# Mutating a minibinder against a Pseudomonadaceae phosphatase-domain protein

The target is a Pseudomonadaceae protein containing a tyrosine-specific protein phosphatase domain. The site is an acidic surface of helices and loops, with a patch of aliphatic and tyrosine side chains among the carboxylates. Every structure and outcome here is a prediction, and none comes from experiment.

Target sequence: MHRTIPSCIFLSRSDAEAHAPGPDWHLLSISDGLEDQACIDEARWKSVSYHHFIDAGFDEEVIEIYGPDFERNYVDYLLSSKADVLRERIREIADQGENIAVNCQAGRSRSAAVALYISKHHGYQLHKPTPDANQCVYRMLANDVHLMAAYRAARTPVEPEAPKRSLLSAIKSLFS

Starting binder, 63 residues: QLPPQFKSTEERRAALYALIMINNALWAQRRANRESGRSTPETEAEIQRQLDATQQEIDEAKQ

The binder's first helix lies along the site. Its R12 and R13 pair with target E61 and E64, its middle covers target V62, I65, Y66 and Y74, and its far end reaches target D32, E35 and D76. The second helix contributes K62. Each variant is made from the running best and compared with it.

## N23V+W27H

Binder N23 hydrogen-bonds to target Y77, and W27 packs against target I54. For the binder carrying N23V+W27H, predicted association is strongly favored over the starting design, so this becomes the running best.

V23 only grazes Y77, while H27 keeps the I54 contact. Elsewhere, binder Y17 gains a backbone hydrogen bond with target Y66, N24 packs against target Y77, and R30 pairs with target D32. Perhaps the helix seats better, though neither mutation can be credited alone.

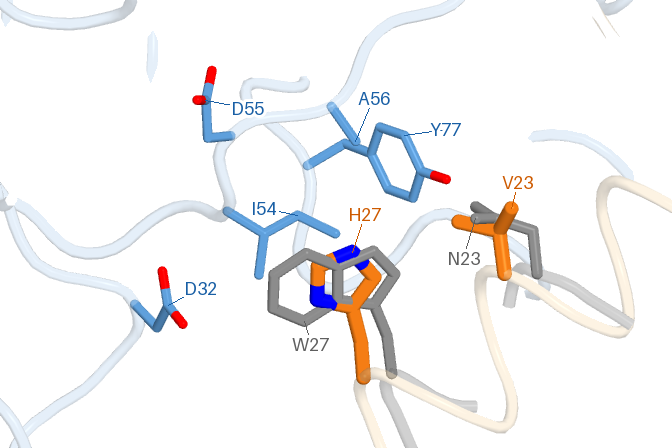
N23V+W27H near target I54 and Y77, with old side chains in gray, new ones in orange and target residues in blue. Throughout, dashed lines are the polar contacts of just the one model drawn; the text counts only contacts that most of the models share.

## K62Y

Binder K62 forms salt bridges with target D59 and E61. K62Y has a neutral influence on predicted binding, and the lysine stays.

The tyrosine packs against D59 and hydrogen-bonds to it, which may make up for the lost charge pairing.

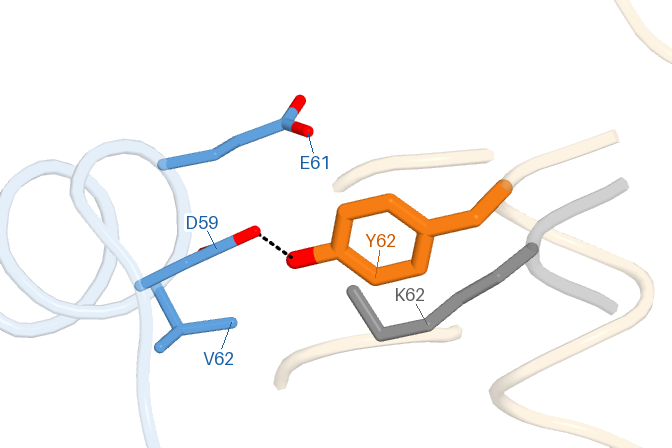
K62Y with target D59, E61 and V62.

## N24L

Binder N24 hydrogen-bonds to the backbone of target N73 and to target Y77, against which it also packs. N24L, when placed in the running best, shifts predicted binding unfavorably and is dropped.

Leucine touches target Y66, N73, Y74 and Y77 but cannot hydrogen-bond through its side chain, and binder R13, R34 and E35 lose some packing. Nonpolar contact seems a poor substitute for the amide.

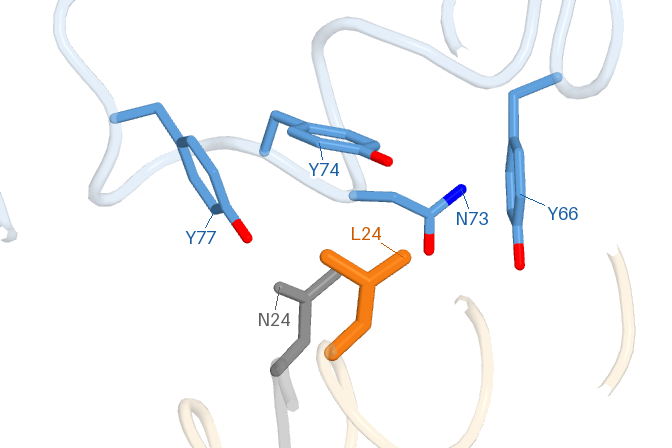
N24L among target Y66, N73, Y74 and Y77.

## N24Y

Tyrosine now replaces the same asparagine, with its bonds to target N73 and Y77. As far as predicted binding goes, N24Y is very detrimental, and N24 is retained.

The ring hardly reaches either residue, the pose shifts, and binder Y17 loses its hydrogen bond with target Y66. Taken with leucine, this suggests the position needs a compact polar group.

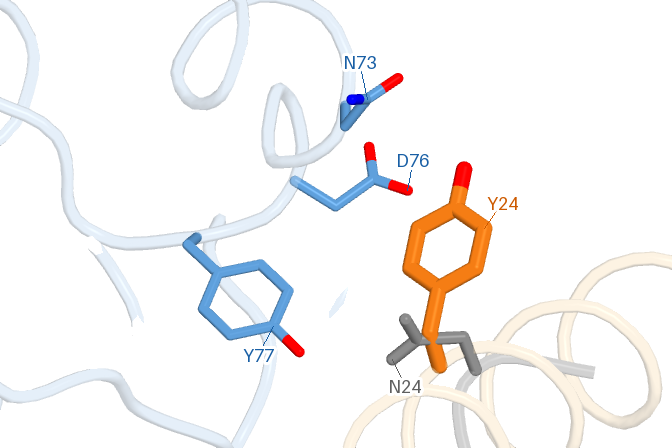
N24Y with target N73, D76 and Y77.

## R12H

Binder R12 makes a salt bridge with target E61. My expectation from the prediction is that R12H greatly weakens binding, so the arginine stays.

Histidine scarcely contacts E61, and binder K62 loses its own bridge to that glutamate. A shorter, mostly uncharged side chain probably cannot hold this cluster together.

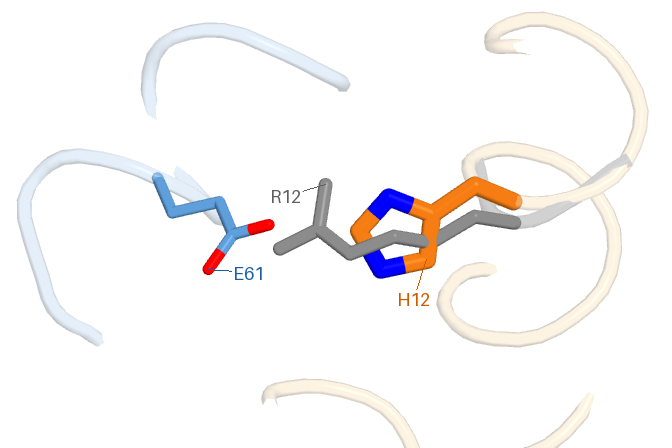
R12H beside target E61, with the old binder laid onto the new pose.

## Y17A

Binder Y17 packs on target I65 and Y66 and makes a backbone hydrogen bond with Y66. With Y17A, modelled association is disfavored relative to the running best, which stands.

Alanine makes only marginal contact with either residue, so lost coverage of the hydrophobic patch is the likely cost. A close approach between binder E35 and target E35 also disappears, with no net benefit.

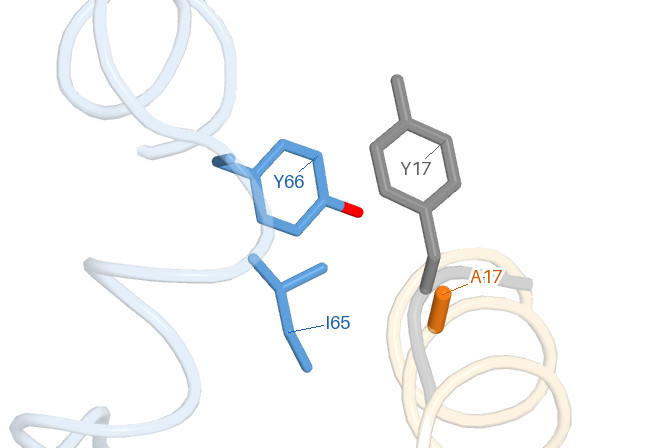
Y17A with target I65 and Y66.

## L16Q+R30A

Binder L16 rests on target I65, and R30 pairs with target D32. L16Q+R30A heavily disfavors predicted binding and is not kept.

The variant has no reliable placement, so I cannot read new contacts. Putting an amide against a nonpolar surface could hurt, as could removing a salt bridge, and the two effects are inseparable here.

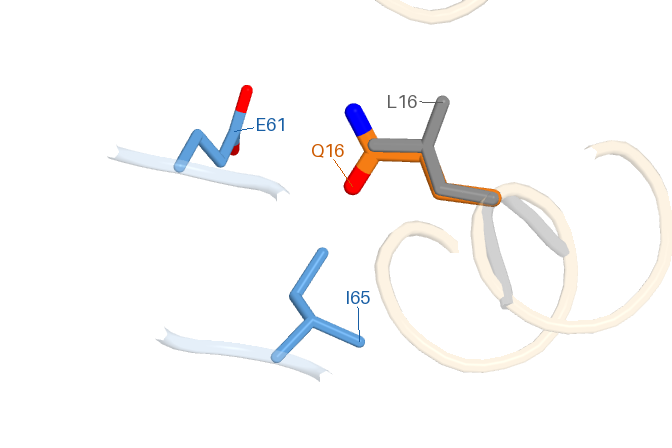
L16Q near target E61 and I65, with the variant laid onto the earlier design's pose.

## R12W+E35D

Binder R12 bridges to target E61, while binder E35 presses against target E35, bringing like charges together. Placed in the running best, R12W+E35D shifts predicted binding sharply for the worse and is discarded.

The binder's position becomes too uncertain to interpret. R12H makes me suspect the loss of arginine, but aspartate, which keeps the negative charge, may contribute too.

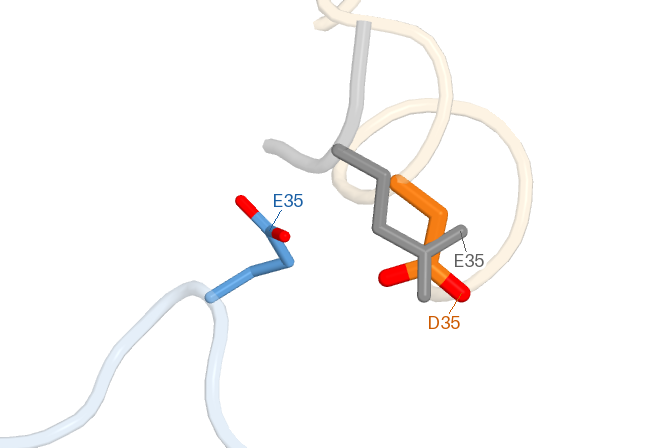
Binder E35D beside target E35.

## E35L

Binder E35, still close against target E35, now changes to leucine on its own. For predicted binding, E35L is beneficial, and it joins the running best.

Leucine keeps the packing without the charge, and binder R31 now packs against target E35 too. Relief of electrostatic repulsion is the likely explanation.

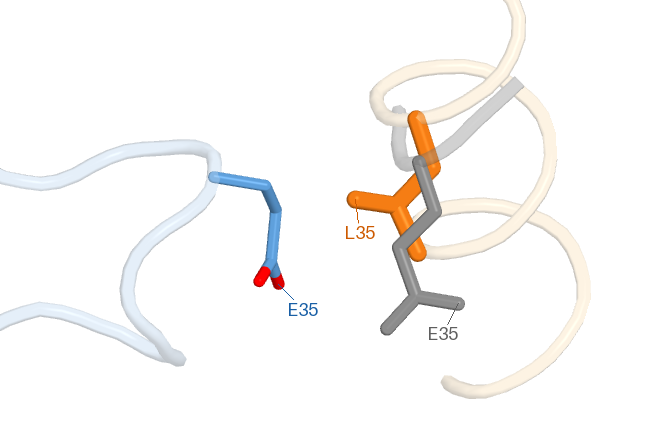
Binder E35L beside target E35.

## R13M+Y17R

Binder R13 pairs with target E64 and packs on target I65, while Y17 covers target I65 and Y66. I expect R13M+Y17R to weaken binding considerably, and the running best is unchanged.

Both new side chains touch I65, but the E64 bridge and position 17's contacts with Y66 are gone, and the pose moves. Either loss could matter. Relocating the arginine preserves net charge, so charge alone is evidently not enough.

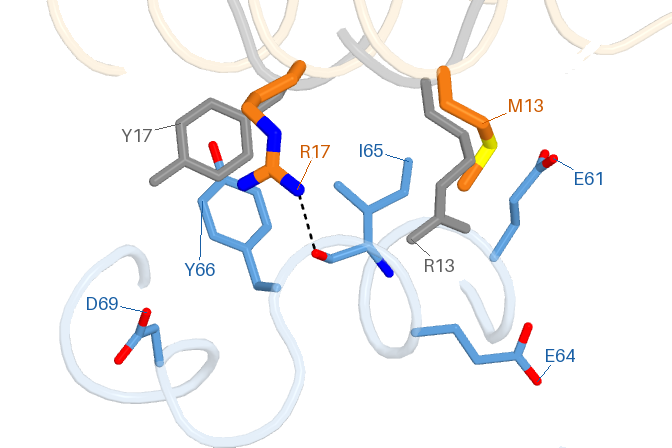
R13M+Y17R with target E61, E64, I65, Y66 and D69.

## R31F

Binder R31 forms salt bridges with target E35 and D76, packs on E35, and hydrogen-bonds to the backbone of target D32. For the binder carrying R31F, computed association is strongly disfavored, so R31 remains.

Phenylalanine merely brushes target E35. The arginine appears to tie several acidic loop residues together, which a ring with no charge or donors cannot do.

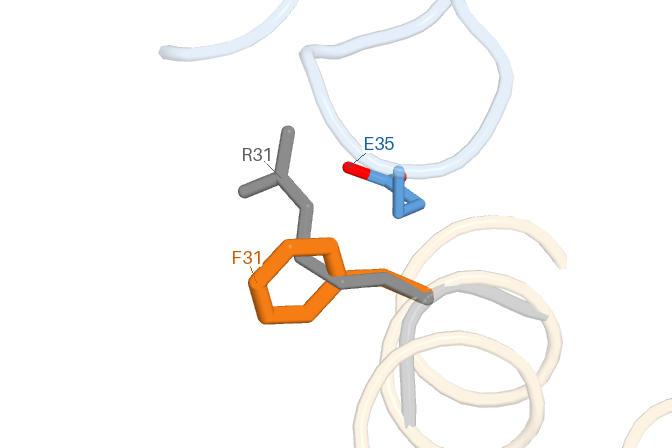
R31F beside target E35, with the old binder laid onto the new pose.

## I20M

Binder I20 packs among target V62, Y66 and Y74. I20M favors predicted binding and is carried forward.

Methionine touches the same residues, and binder M21 recovers a backbone hydrogen bond with target Y66 seen in the starting design. A flexible, unbranched side chain may let the helix settle more comfortably, although the contacts only partly explain the gain.

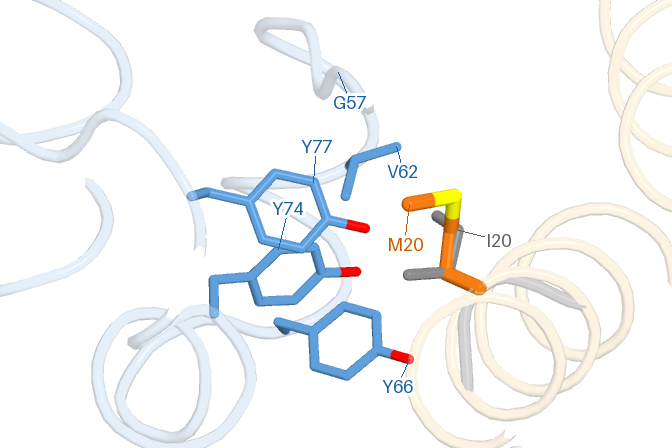
I20M among target V62, Y66 and Y74, with the old binder laid onto the new pose.

## R13F+K62N

Binder R13 pairs with target E64 and leans on target I65, and K62 pairs with target D59 and E61. Introduced into the running best, R13F+K62N shifts predicted binding very unfavorably and is set aside.

No dependable pose emerges. Removing both positive charges from this acidic stretch is a plausible cause, but I cannot divide the cost between them.

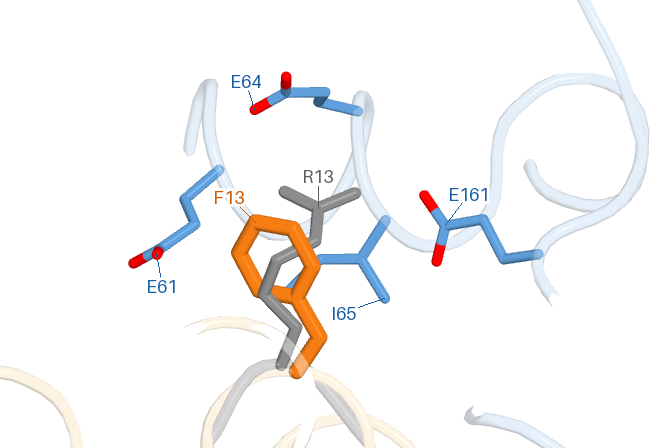
R13F near target E61, E64 and I65, with the variant laid onto the earlier design's pose.

## A18G+R34W

Binder A18 has no consistent target contact. R34 bridges to target D32 and D36 and packs on target E35 and D36. In terms of predicted binding, A18G+R34W is neutral and is not adopted.

G18 also stays out of contact. W34 lies against target D32, E35 and D36, and binder R31 gains packing on D32. The broad ring may offset the lost salt bridges, assuming the glycine does little.

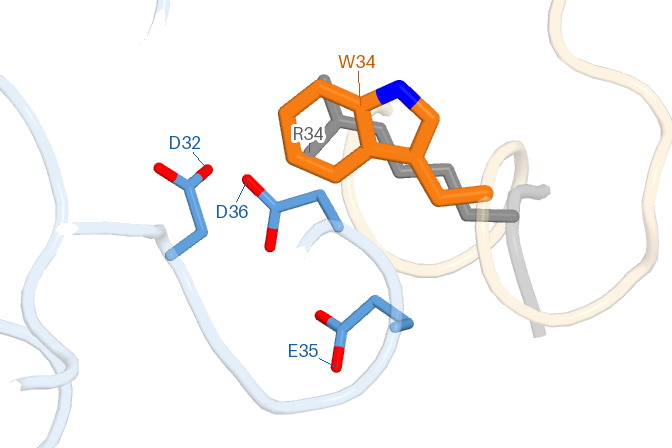
R34W with target D32, E35 and D36.

## L16I+M20A

Binder L16 packs on target E61 and I65, and M20 on target V62, Y66 and Y74. My reading of the prediction is that L16I+M20A leaves binding about unchanged, so L16 and M20 stay.

I16 keeps only I65 and A20 only Y66, while binder R31 gains packing on target D32. The contacts do not explain why so much trimming is tolerated. Isoleucine at 16 may compensate, or the earlier gain from I20M may owe more to removing a branched residue than to filling space.

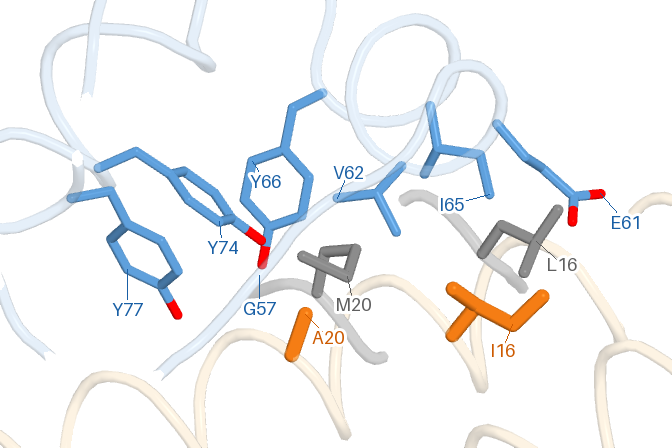
L16I+M20A with target E61, V62, I65, Y66 and Y74.

## K62I

Isoleucine replaces binder K62, the partner of target D59 and E61. With K62I, predicted association is heavily disfavored relative to the running best, and the lysine is kept.

Isoleucine hardly touches D59. Since tyrosine is tolerated here, the position seems to need reach and a polar tip more than a positive charge as such.

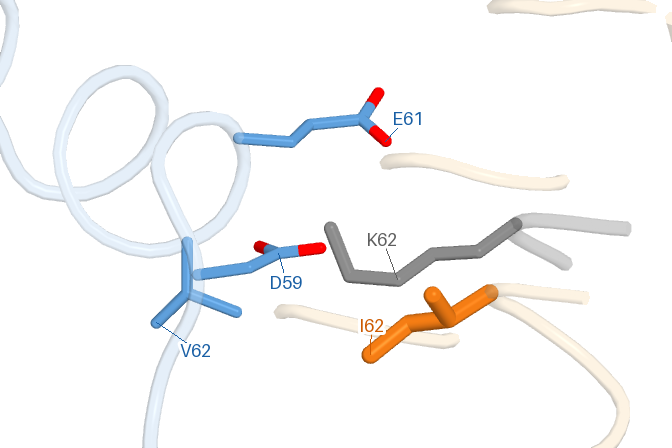
K62I with target D59, E61 and V62.

## Q56R

Binder Q56, on the second helix, makes no persistent contact with the target. Q56R has a neutral influence on computed binding and is not taken up.

The arginine finds no steady partner either, so its charge is probably too remote to help.

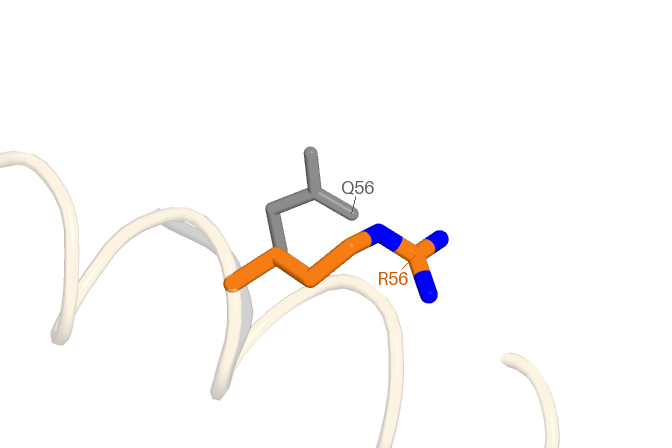
Q56R, with no target residue close enough to be drawn.

## What this target wants from a binder

The best design overall carries I20M+N23V+W27H+E35L. It has a confidently modelled interface and is predicted to bind far better than the start.

Its sequence: QLPPQFKSTEERRAALYALMMIVNALHAQRRANRLSGRSTPETEAEIQRQLDATQQEIDEAKQ

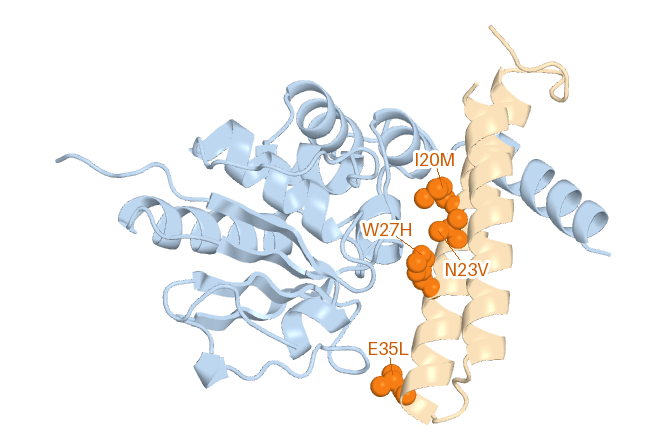
The whole final complex, with the target in pale blue, the binder in pale orange and side chains that differ from the start as orange spheres.

The predictions favor long, basic side chains placed directly against the target's carboxylates. The clearest cases are binder R12 at target E61 and binder R31 between target E35 and D76. Binder R13, at target E64, also looks worth keeping, though it is only changed alongside other residues. Binder position 62 needs a polar group that reaches target D59, with lysine or tyrosine serving.

In the middle, they favor binder Y17 over target I65 and Y66, flanked by nonpolar residues at 16 and 20. Methionine is preferred to isoleucine at 20, though alanine is tolerated with I16. Binder position 24 suits a small amide that bonds to target N73 and Y77. Binder V23 and H27 are favored as a pair, and leucine suits binder position 35, while position 34 appears to accept arginine or tryptophan.

The predictions argue against an acid facing target E35, leucine or tyrosine at binder position 24, loss of the ring at 17, and purely nonpolar side chains at 31 or 62. Extra positive charge away from the interface brings no predicted gain.